Engineer: The surface in question is a patch of strands and neighboring helices on a Xanthomonadaceae phosphoglycerate kinase, possibly just one domain of it. A nanobody covers that patch.

Target sequence: MGLDMYAGKTRKSTVDETAVPIFYWRKHPDLHGWMFDLAKSRLGINEMRCFNKRPVFLTGGDLDRLEEAVRNGRLPKTEGYFFGESRLEEIDHDLAFIAGARHLMRDGWNVFYDSWF

Starting nanobody: QVQLQESGGGLVQPGGSLRLSCAASGFTDGRATMNWVRQAPGEGREWVSSIFVGPGRTYYADSVKGRFTIARDNVKNTLYLLMDSLKSDDTAVYYCARSYFIFDDLGLIGASWGQGTQVTVSS

Structure prediction before any mutation:
């Protein structure tokens, strides 16, 4: 049990069975909290438990803001039952995701974040 | 640094089977994806199959689905590709790769690669 986190790609505007998983995190709650803040503003999801299995699509502007947050240590400190804690080793992993997601978007893919907890 | 060593390739008749192995030396992060990628003579690299190390989820290219099985032994830190019902178009050098992405050319960016093992399916 615990926080499992995914990114995926699709050509569609919604996530269905044709979506392709592209990236994985486990127990990186501060990234998850950043994604939850995005889901609050974009999807109106106001409780963490309602974010479970609720994908949120990312834009280029979202990736720019995420990169700034990752590079400057400004991911929101986030806690939850069995979420674990974010580690400094995640920075290079997060930057790899961001670079890859930008490449996919330039190639016409829509990129989303999803999680199971 | 992670090093990957493939083995188990060889010459096999159509319809035959092989098991490829990839021994990983060094630390394998639970956030990683392990991949099989192949390259036929004169062709680009073709993604074959992936497994997310953490959750153990597996994915296959359409060209191999139902015939190939990816598996990982966490204790031995070894990745396998079980290949059944082999066809001549499966002839290629098979590489294992560790990455953060699991598909296409992007999934191979920043990957750690083995040196490959030759599989030849000959009628």
């Amino acid at each position: 049990m615990g926080l499992d986190m995914y990114a995926g790609k699709t050509r569609k505007s919604t996530v269905d069975e044709t979506a392709v998983p592209i990236f994985y995190w486990r127990k990186h709650p501060d990234l998850h909290g950043w994604m939850f803040d995005l889901a609050k503003s974009r999807l109106g999801i106001n409780e963490m438990r309602c974010f479970n299995k609720r994908p949120v699509f990312l834009t280029g502007g979202d990736l720019d803001r995420l990169e700034e947050a990752v590079r400057n240590g400004r991911l929101p400190k986030t806690e939850g039952y069995f979420f674990g804690e974010s580690r400094l080793e995640e920075i290079d992993h997060d930057l790899a995701f961001i670079a890859g997601a930008r490449h996919l978007m330039r190639d016409g893919w829509n990129v989303f974040y999803d999680s199971w907890f | 640094q992670v090093q990957l060593q493939e083995s188990g390739g060889g010459l096999v008749q159509p319809g035959g089977s092989l098991r490829l192995s990839c021994a990983a030396s060094g630390f394998t992060d639970g956030r990683a994806t392990m991949n099989w990628v192949r390259q036929a003579p004169g062709e680009g690299r073709e993604w074959v199959s992936s497994i997310f190390v953490g959750p153990g989820r597996t994915y296959y290219a359409d060209s191999v689905k139902g015939r190939f099985t990816i598996a990982r032994d966490n204790v031995k830190n070894t990745l396998y590709l079980l290949m059944d019902s082999l066809k001549s178009d499966d002839t290629a050098v098979y590489y294992c790769a560790r990455s953060y992405f699991i598909f296409d050319d992007l999934g191979l960016i920043g990957a750690s690669w083995g040196q490959g093992t030759q599989v030849t399916v000959s009628s």

How do they meet?

Analyst: The structures are computed, so every binding effect here is a prediction rather than a measurement. Numbering runs sequentially along each chain, without an antibody scheme. In the binder's CDR1 loop, Arg31 forms a salt bridge with target Glu90. CDR2 lies against the strands around target Pro21 and Tyr24, while CDR3 spans strands and helices.

Engineer: The first candidate combines Y100N and G107I in CDR3. Binder Tyr100 rests against target Phe23, His93 and Ala96, while Gly107 has no steady contact. Do they push predicted affinity up or down?

Analyst: Down, so the starting design remains the reference, our best so far. No reliable pose emerges. Losing the aromatic ring may matter, but the two effects can't be separated.

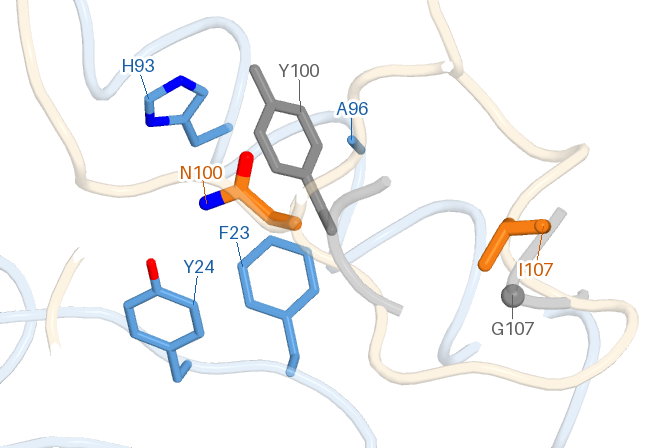
Y100N and G107I near target Phe23, His93 and Ala96, with old side chains gray, new ones orange and target residues blue. Dashes in these pictures mark polar contacts in a single prediction; only those that persist from model to model count as bonds in the text.

Engineer: Take I102A with I109F in CDR3. Binder Ile102 touches target Pro21, and Ile109 has no regular partner. Does modeled binding match, exceed or fall short of the reference?

Analyst: It exceeds it, and both substitutions carry forward. Ala102 makes a backbone-to-backbone hydrogen bond with target Ile22, and Phe109 lies against target Ala99, Gly100 and His103. Perhaps alanine lets the loop approach the strand while the ring covers the helix, though neither earns the credit alone.

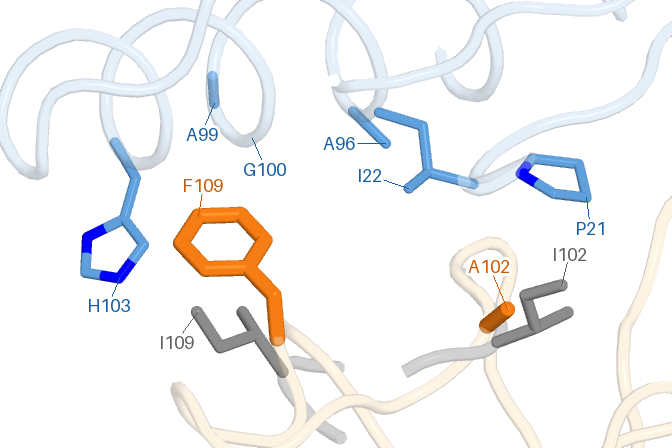
I102A and I109F beside target Pro21, Ile22, Ala99, Gly100 and His103.

Engineer: In CDR2, binder Phe52 covers target Pro21 through Tyr24, while Ala102 has that backbone bond. True or false: F52W with A102F would boost predicted affinity.

Analyst: False; it goes down. The binder's placement is uncertain, but two larger side chains may crowd the strand.

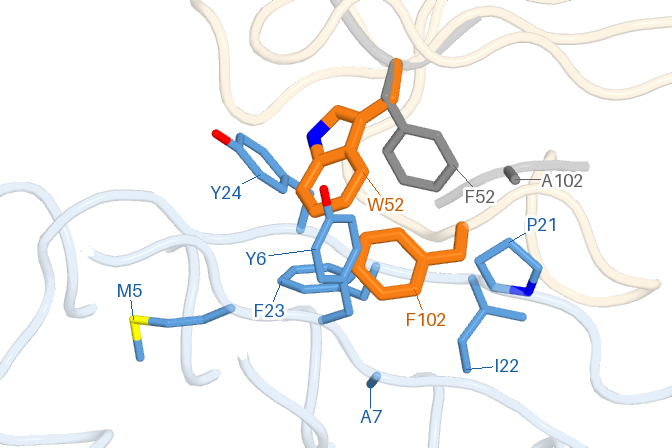
F52W and A102F laid onto the earlier design's pose, near target Tyr6 and Pro21 through Tyr24.

Engineer: Binder Arg31 leans on target Glu90 and His93, pairing its charge with the glutamate. Does R31T improve complementarity?

Analyst: No, predicted binding worsens sharply, with no dependable pose. Threonine is short and neutral, so the lost salt bridge is a likely cause.

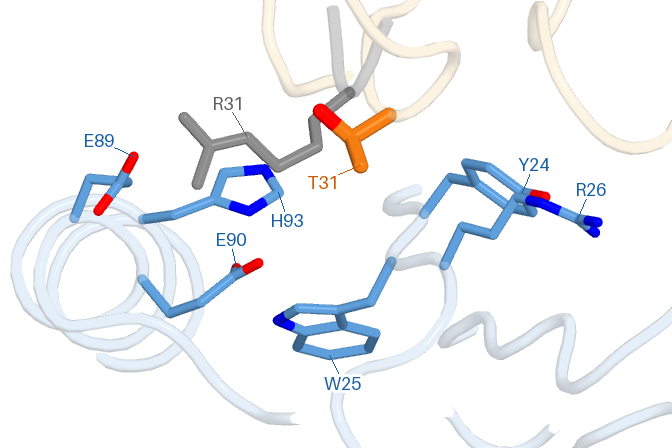
R31T near target Glu89, Glu90 and His93.

Engineer: R31H replaces the same arginine, and F101V replaces a CDR3 ring nestled among target Ile22, Phe23, Ala96, Phe97 and Gly100. What affinity change is expected for the pair?

Analyst: A large decrease, and the binder has no clear placement. Histidine is shorter than arginine and mostly uncharged, and valine fills less space than phenylalanine. Either could be responsible.

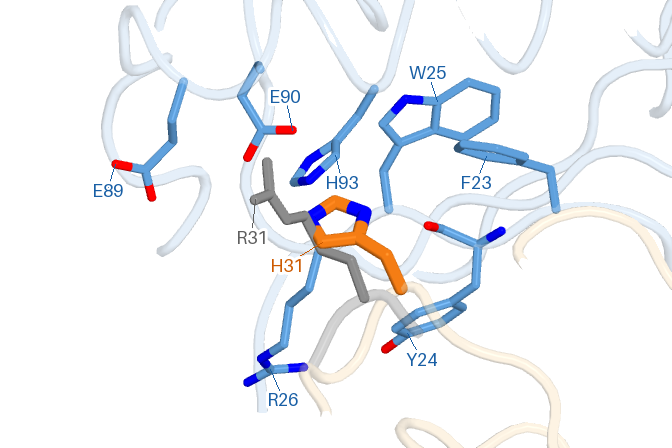
R31H near target Arg26, Glu89, Glu90 and His93.

Engineer: In CDR2, binder Phe52 lies along target Pro21 through Tyr24, and Tyr59 also touches that proline. Any predicted penalty from F52V with Y59S?

Analyst: Yes, a heavy one. The new contacts can't be trusted, but removing both rings probably strips much of the cover from this strand.

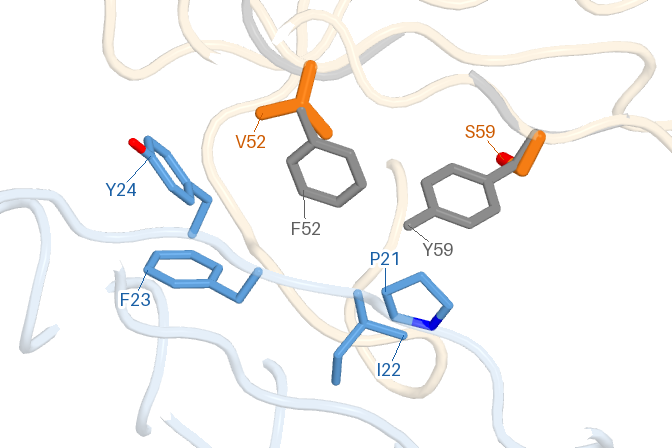
F52V and Y59S laid onto the earlier design's pose, beside target Pro21 through Tyr24.

Engineer: Binder Asp104 in CDR3 pairs with target Lys9 in the starting design but has no steady contact in the reference. In your view, does D104E move affinity up or down?

Analyst: Up, by prediction, and it joins the reference. Glu104 has no steady partner either. Elsewhere, binder Phe103 gains contact with target Pro21, while binder Phe52 loses target Ile22 and binder Phe109 loses target His103. These shifts don't clearly explain the gain.

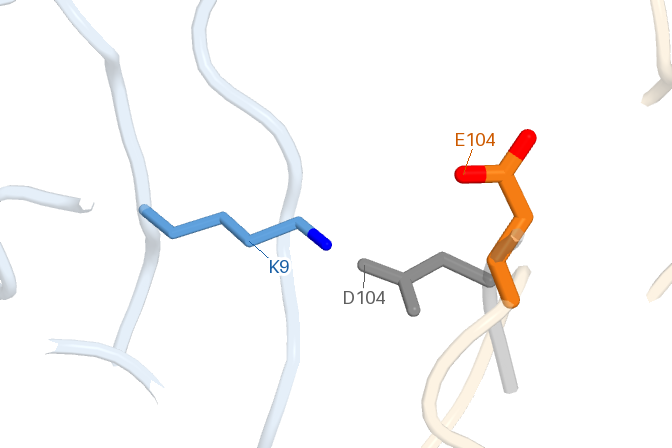
D104E with target Lys9.

Engineer: Now R31T with Y100N. Binder Arg31 pairs with target Glu90 and touches His93; binder Tyr100 meets target Phe23 and His93. Is the reference's predicted binding retained, exceeded or missed?

Analyst: The candidate falls short. Thr31 still touches target His93 and Asn100 keeps both partners, but the salt bridge disappears and binder Phe109 leaves target Gly100. The missing charge plausibly contributes.

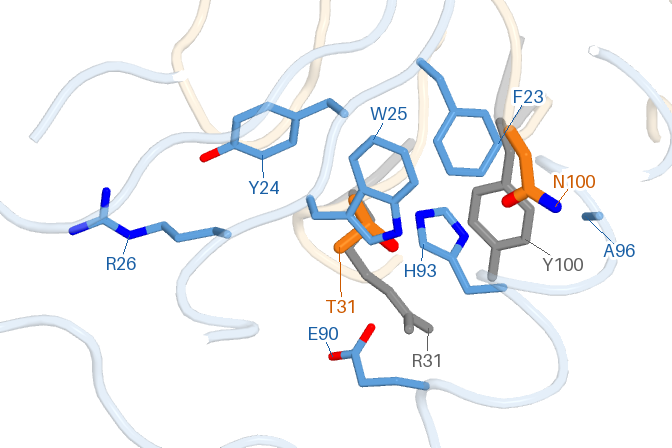
R31T and Y100N near target Phe23, Glu90 and His93.

Engineer: True or false: on this reference, R31T alone, replacing the arginine that meets target Glu90 and His93, would raise computed affinity.

Analyst: False; it drops. Thr31 keeps target His93, binder Tyr100 gains target Ala96, and binder Leu108 gains target Leu104. The added packing apparently can't make up for the salt bridge.

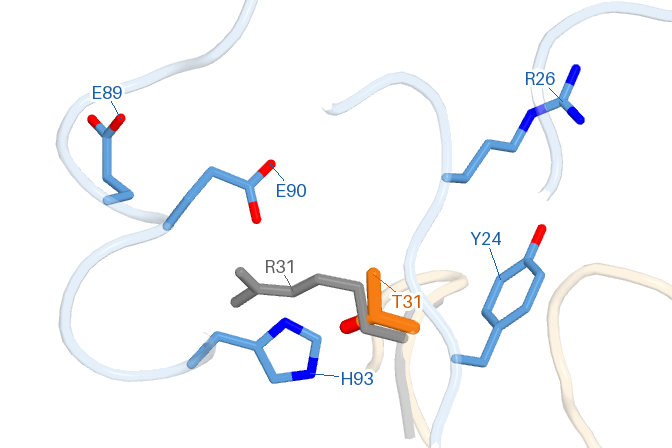
R31T beside target Tyr24, Glu90 and His93.

Engineer: Binder Tyr100 sits against target Phe23 and His93, and binder Ala102 now only grazes target Pro21 and Ile22. Does Y100N with A102I improve the fit?

Analyst: No, modeled binding is much weaker, and no convincing pose appears. Restoring isoleucine may crowd the strand just as the tyrosine's packing is lost.

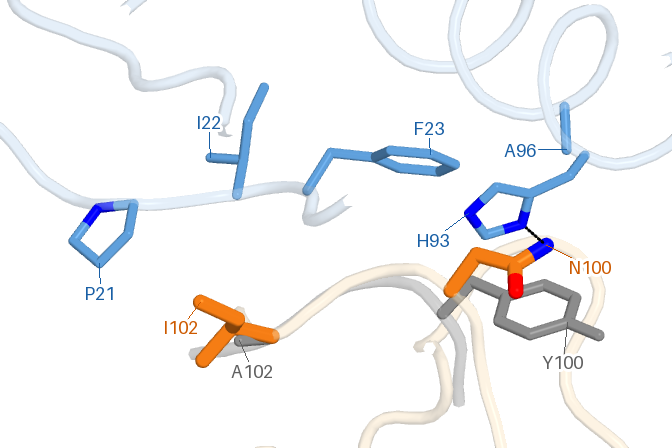
Y100N and A102I near target Pro21, Ile22, Phe23 and His93.

Engineer: What is the expected affinity change for R31T with A102I? The old residues supply the salt bridge to target Glu90, packing against target His93, and that light touch on the strand.

Analyst: A steep decrease, with the pose unresolved. R31T alone costs less on this reference, which suggests that bulk at binder position 102 adds to the harm.

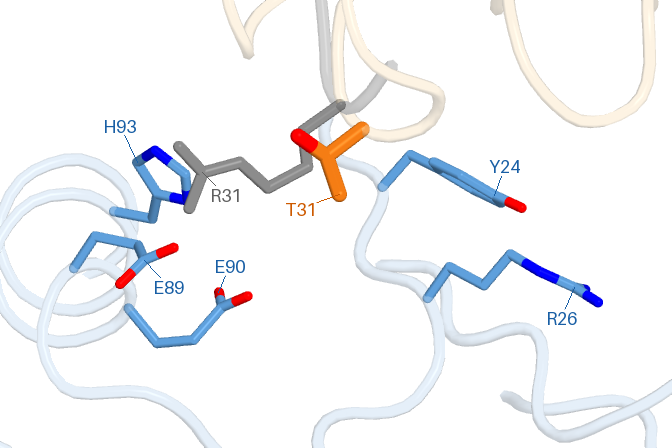
R31T with target Arg26, Glu90 and His93.

Engineer: Binder Phe101 sits among target Ile22, Phe23, Ala96, Phe97 and Gly100. Any binding penalty from F101I?

Analyst: Yes, a large predicted penalty, with no reliable placement. Isoleucine is hydrophobic too, so this pocket between strand and helix seems to need the ring's size and flat shape.

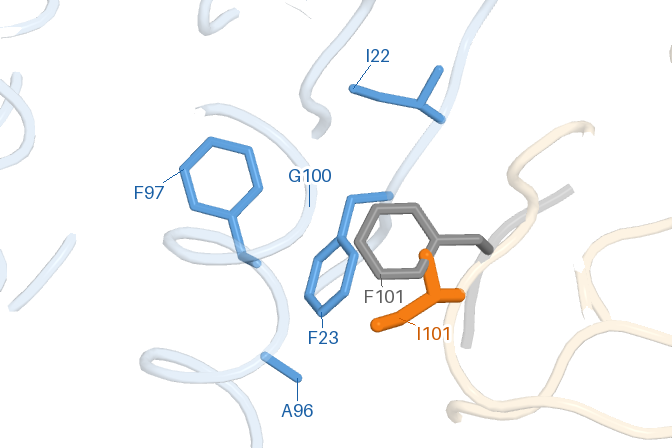
F101I among target Ile22, Phe23, Ala96, Phe97 and Gly100.

Engineer: In CDR2, binder Phe52 contacts target Pro21 and Tyr24, and binder Pro55 shares that tyrosine. Which way do F52S and P55F together push predicted affinity?

Analyst: Far down, leaving the pose uncertain. Serine gives up a broad nonpolar face, and replacing proline may reshape the loop. Their separate shares are unknown.

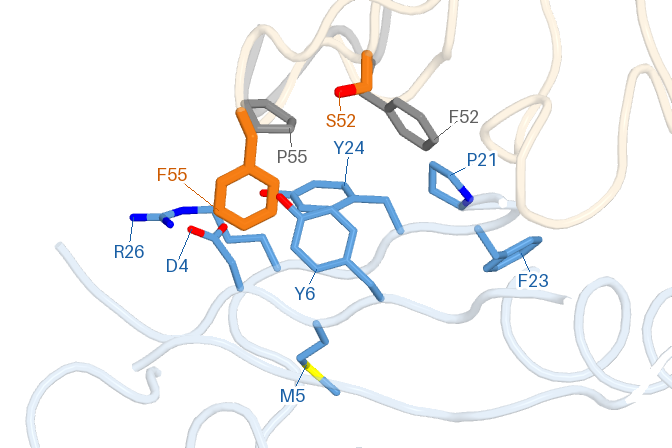
F52S and P55F laid onto the earlier design's pose, near target Tyr6, Pro21 and Tyr24.

Engineer: Binder Asp105 in CDR3 forms a salt bridge with target Lys9. Does D105F retain, exceed or fall short of the reference's modeled binding?

Analyst: It falls short. Phe105 settles against target Gly100, His103 and Leu104 instead. That helix contact seems worth less than the charge pair it replaces.

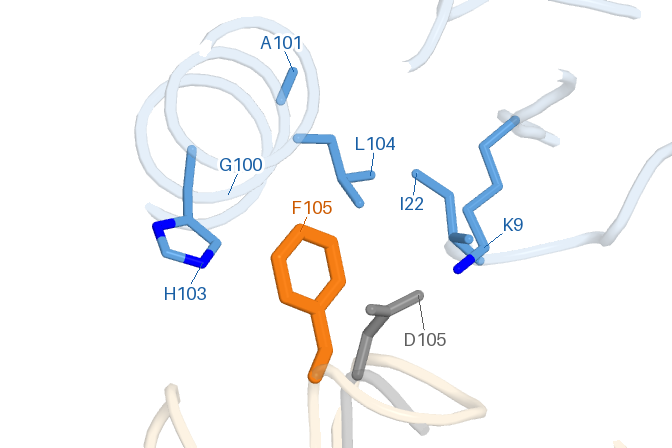
D105F with target Lys9, Gly100, His103 and Leu104.

Engineer: Binder Phe103 in CDR3 rests on target Val20 and Pro21. True or false: F103L would boost predicted affinity.

Analyst: True, it rises, and this candidate becomes the reference. Leu103 keeps only target Pro21, while binder Leu108 gains target Leu104. A smaller hydrophobic side chain may let the loop seat better against the helix.

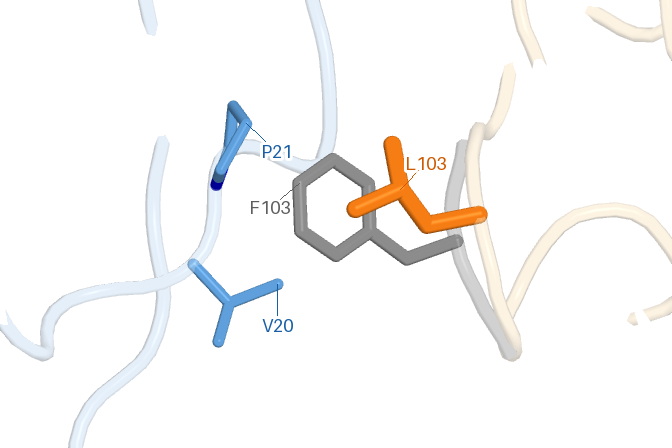
F103L beside target Val20 and Pro21.

Engineer: Binder Tyr100 still lies against target Phe23 and His93. Does Y100N by itself improve complementarity?

Analyst: No, predicted binding worsens greatly, without a trustworthy pose. This isolates the substitution, and suggests that a small polar amide poorly replaces a ring against two aromatic neighbors.

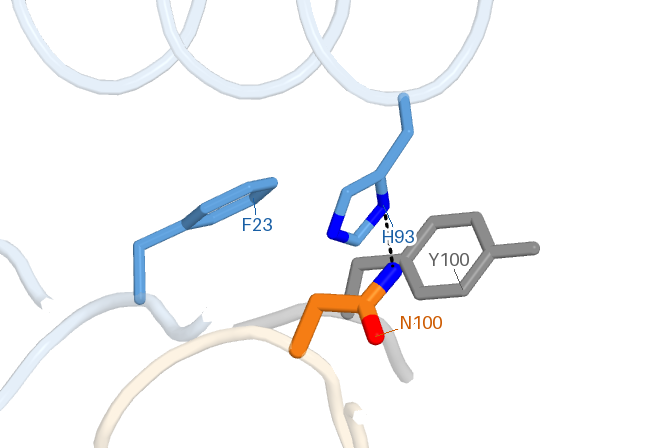
Y100N beside target Phe23 and His93.

Engineer: Binder Arg31 now hydrogen-bonds to the backbone of target Glu89, besides meeting Glu90 and His93. Binder Tyr100 has the same two partners. What change is expected from R31T with Y100N here?

Analyst: A large decrease, with no settled pose. The pair costs more than it does on the previous reference, possibly because the arginine has more contacts to lose.

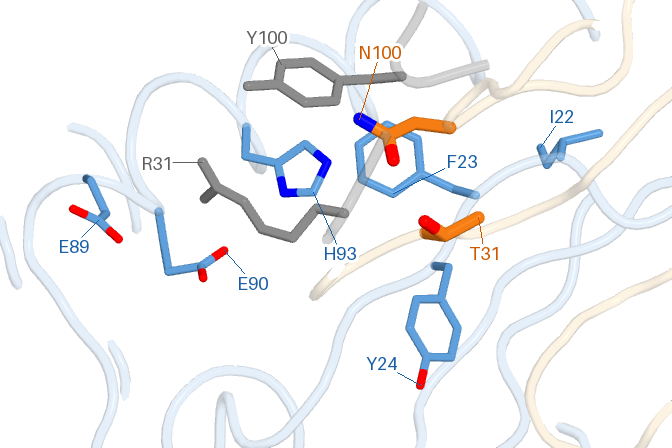
Y100N and R31T near target Phe23, Glu89, Glu90 and His93.

Engineer: In CDR3, binder Leu108 covers target Gly100, His103 and Leu104, and binder Tyr100 meets target Phe23 and His93. Any penalty from Y100N with L108T?

Analyst: Yes, a severe one is predicted. Asn100 keeps both partners, but Thr108 only brushes target His103. Binder Phe52 gains target Ile22 and Phe23, and binder Pro55 gains target Tyr6. Reduced hydrophobic cover may explain the loss, though Y100N alone is already very costly, so the role of L108T is unclear.

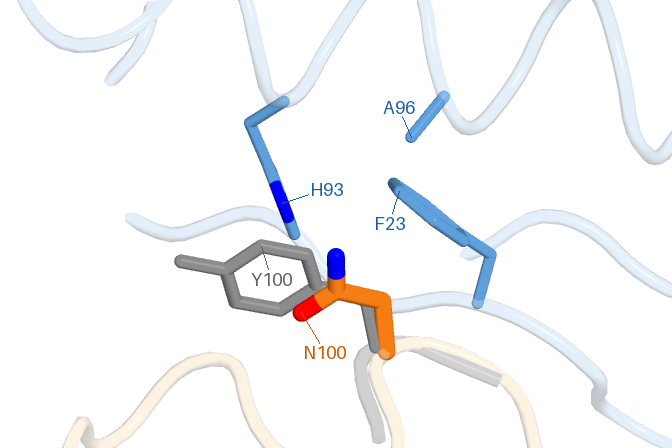
Y100N near target Phe23, His93 and Ala96.

Engineer: Binder Thr33 in CDR1 has no lasting contact with the target. Would you expect T33V to move affinity up or down?

Analyst: Far down, by prediction. Val33 makes no steady contact either. Binder Leu108 loses target Gly100 and Leu104, binder Phe52 gains target Ile22 and Phe23, and binder Ala102 regains its backbone bond to target Ile22. The contacts offer no clear explanation; perhaps threonine's hydroxyl supports the loops from within.

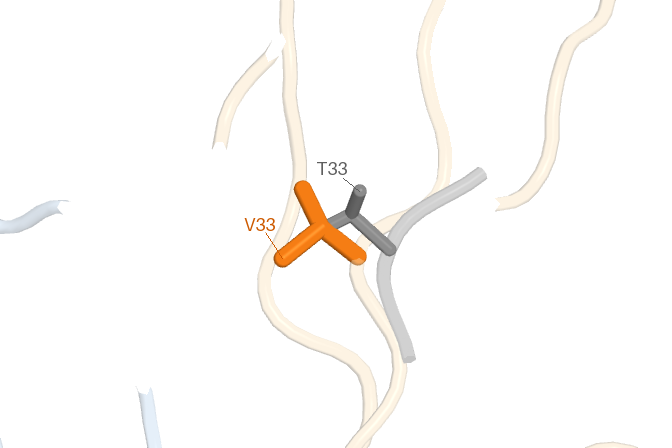
T33V, with no target residue close enough to be drawn.

Engineer: Which design comes out best overall?

Analyst: The one carrying I102A, F103L, D104E and I109F. It is predicted to bind far better than the start, with moderate confidence in its modeled interface.

Its sequence is: QVQLQESGGGLVQPGGSLRLSCAASGFTDGRATMNWVRQAPGEGREWVSSIFVGPGRTYYADSVKGRFTIARDNVKNTLYLLMDSLKSDDTAVYYCARSYFALEDLGLFGASWGQGTQVTVSS

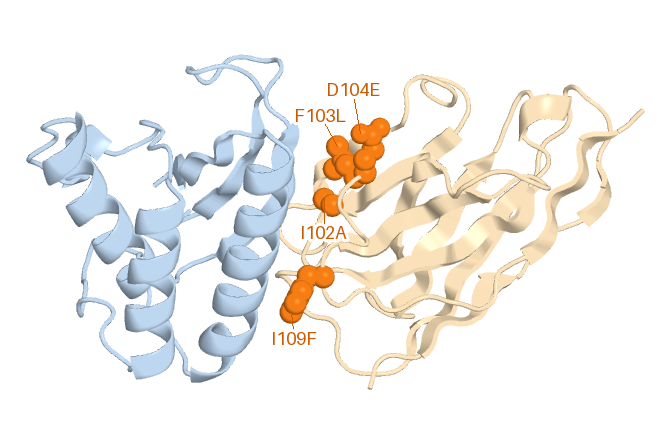
The whole final complex, with the target pale blue, the binder pale orange and side chains that differ from the start as orange spheres.

Engineer: So what does this target want from a binder?

Analyst: The predictions favor an aromatic core flanked by charge pairs. Binder Phe101 fills the pocket between strand and helix, and binder Tyr100 covers target Phe23 and His93. A long positive side chain at binder position 31 reaches target Glu90, and an acidic one at 105 pairs with target Lys9. Single substitutions support all four.

Around that core, they favor leucine over phenylalanine at binder position 103, against target Pro21, along with glutamate at 104 and threonine at 33, although neither of those steadily touches the target. Evidence from paired substitutions is less direct, but points to a small residue at binder position 102, to Phe52, Pro55 and Tyr59 over the strand, and to hydrophobic Leu108 and Phe109 over the helix.

They disfavor removing either charge pair, trading the core rings for smaller side chains, or adding bulk along the strand. Even a conservative substitution away from the contact surface can carry a large predicted cost.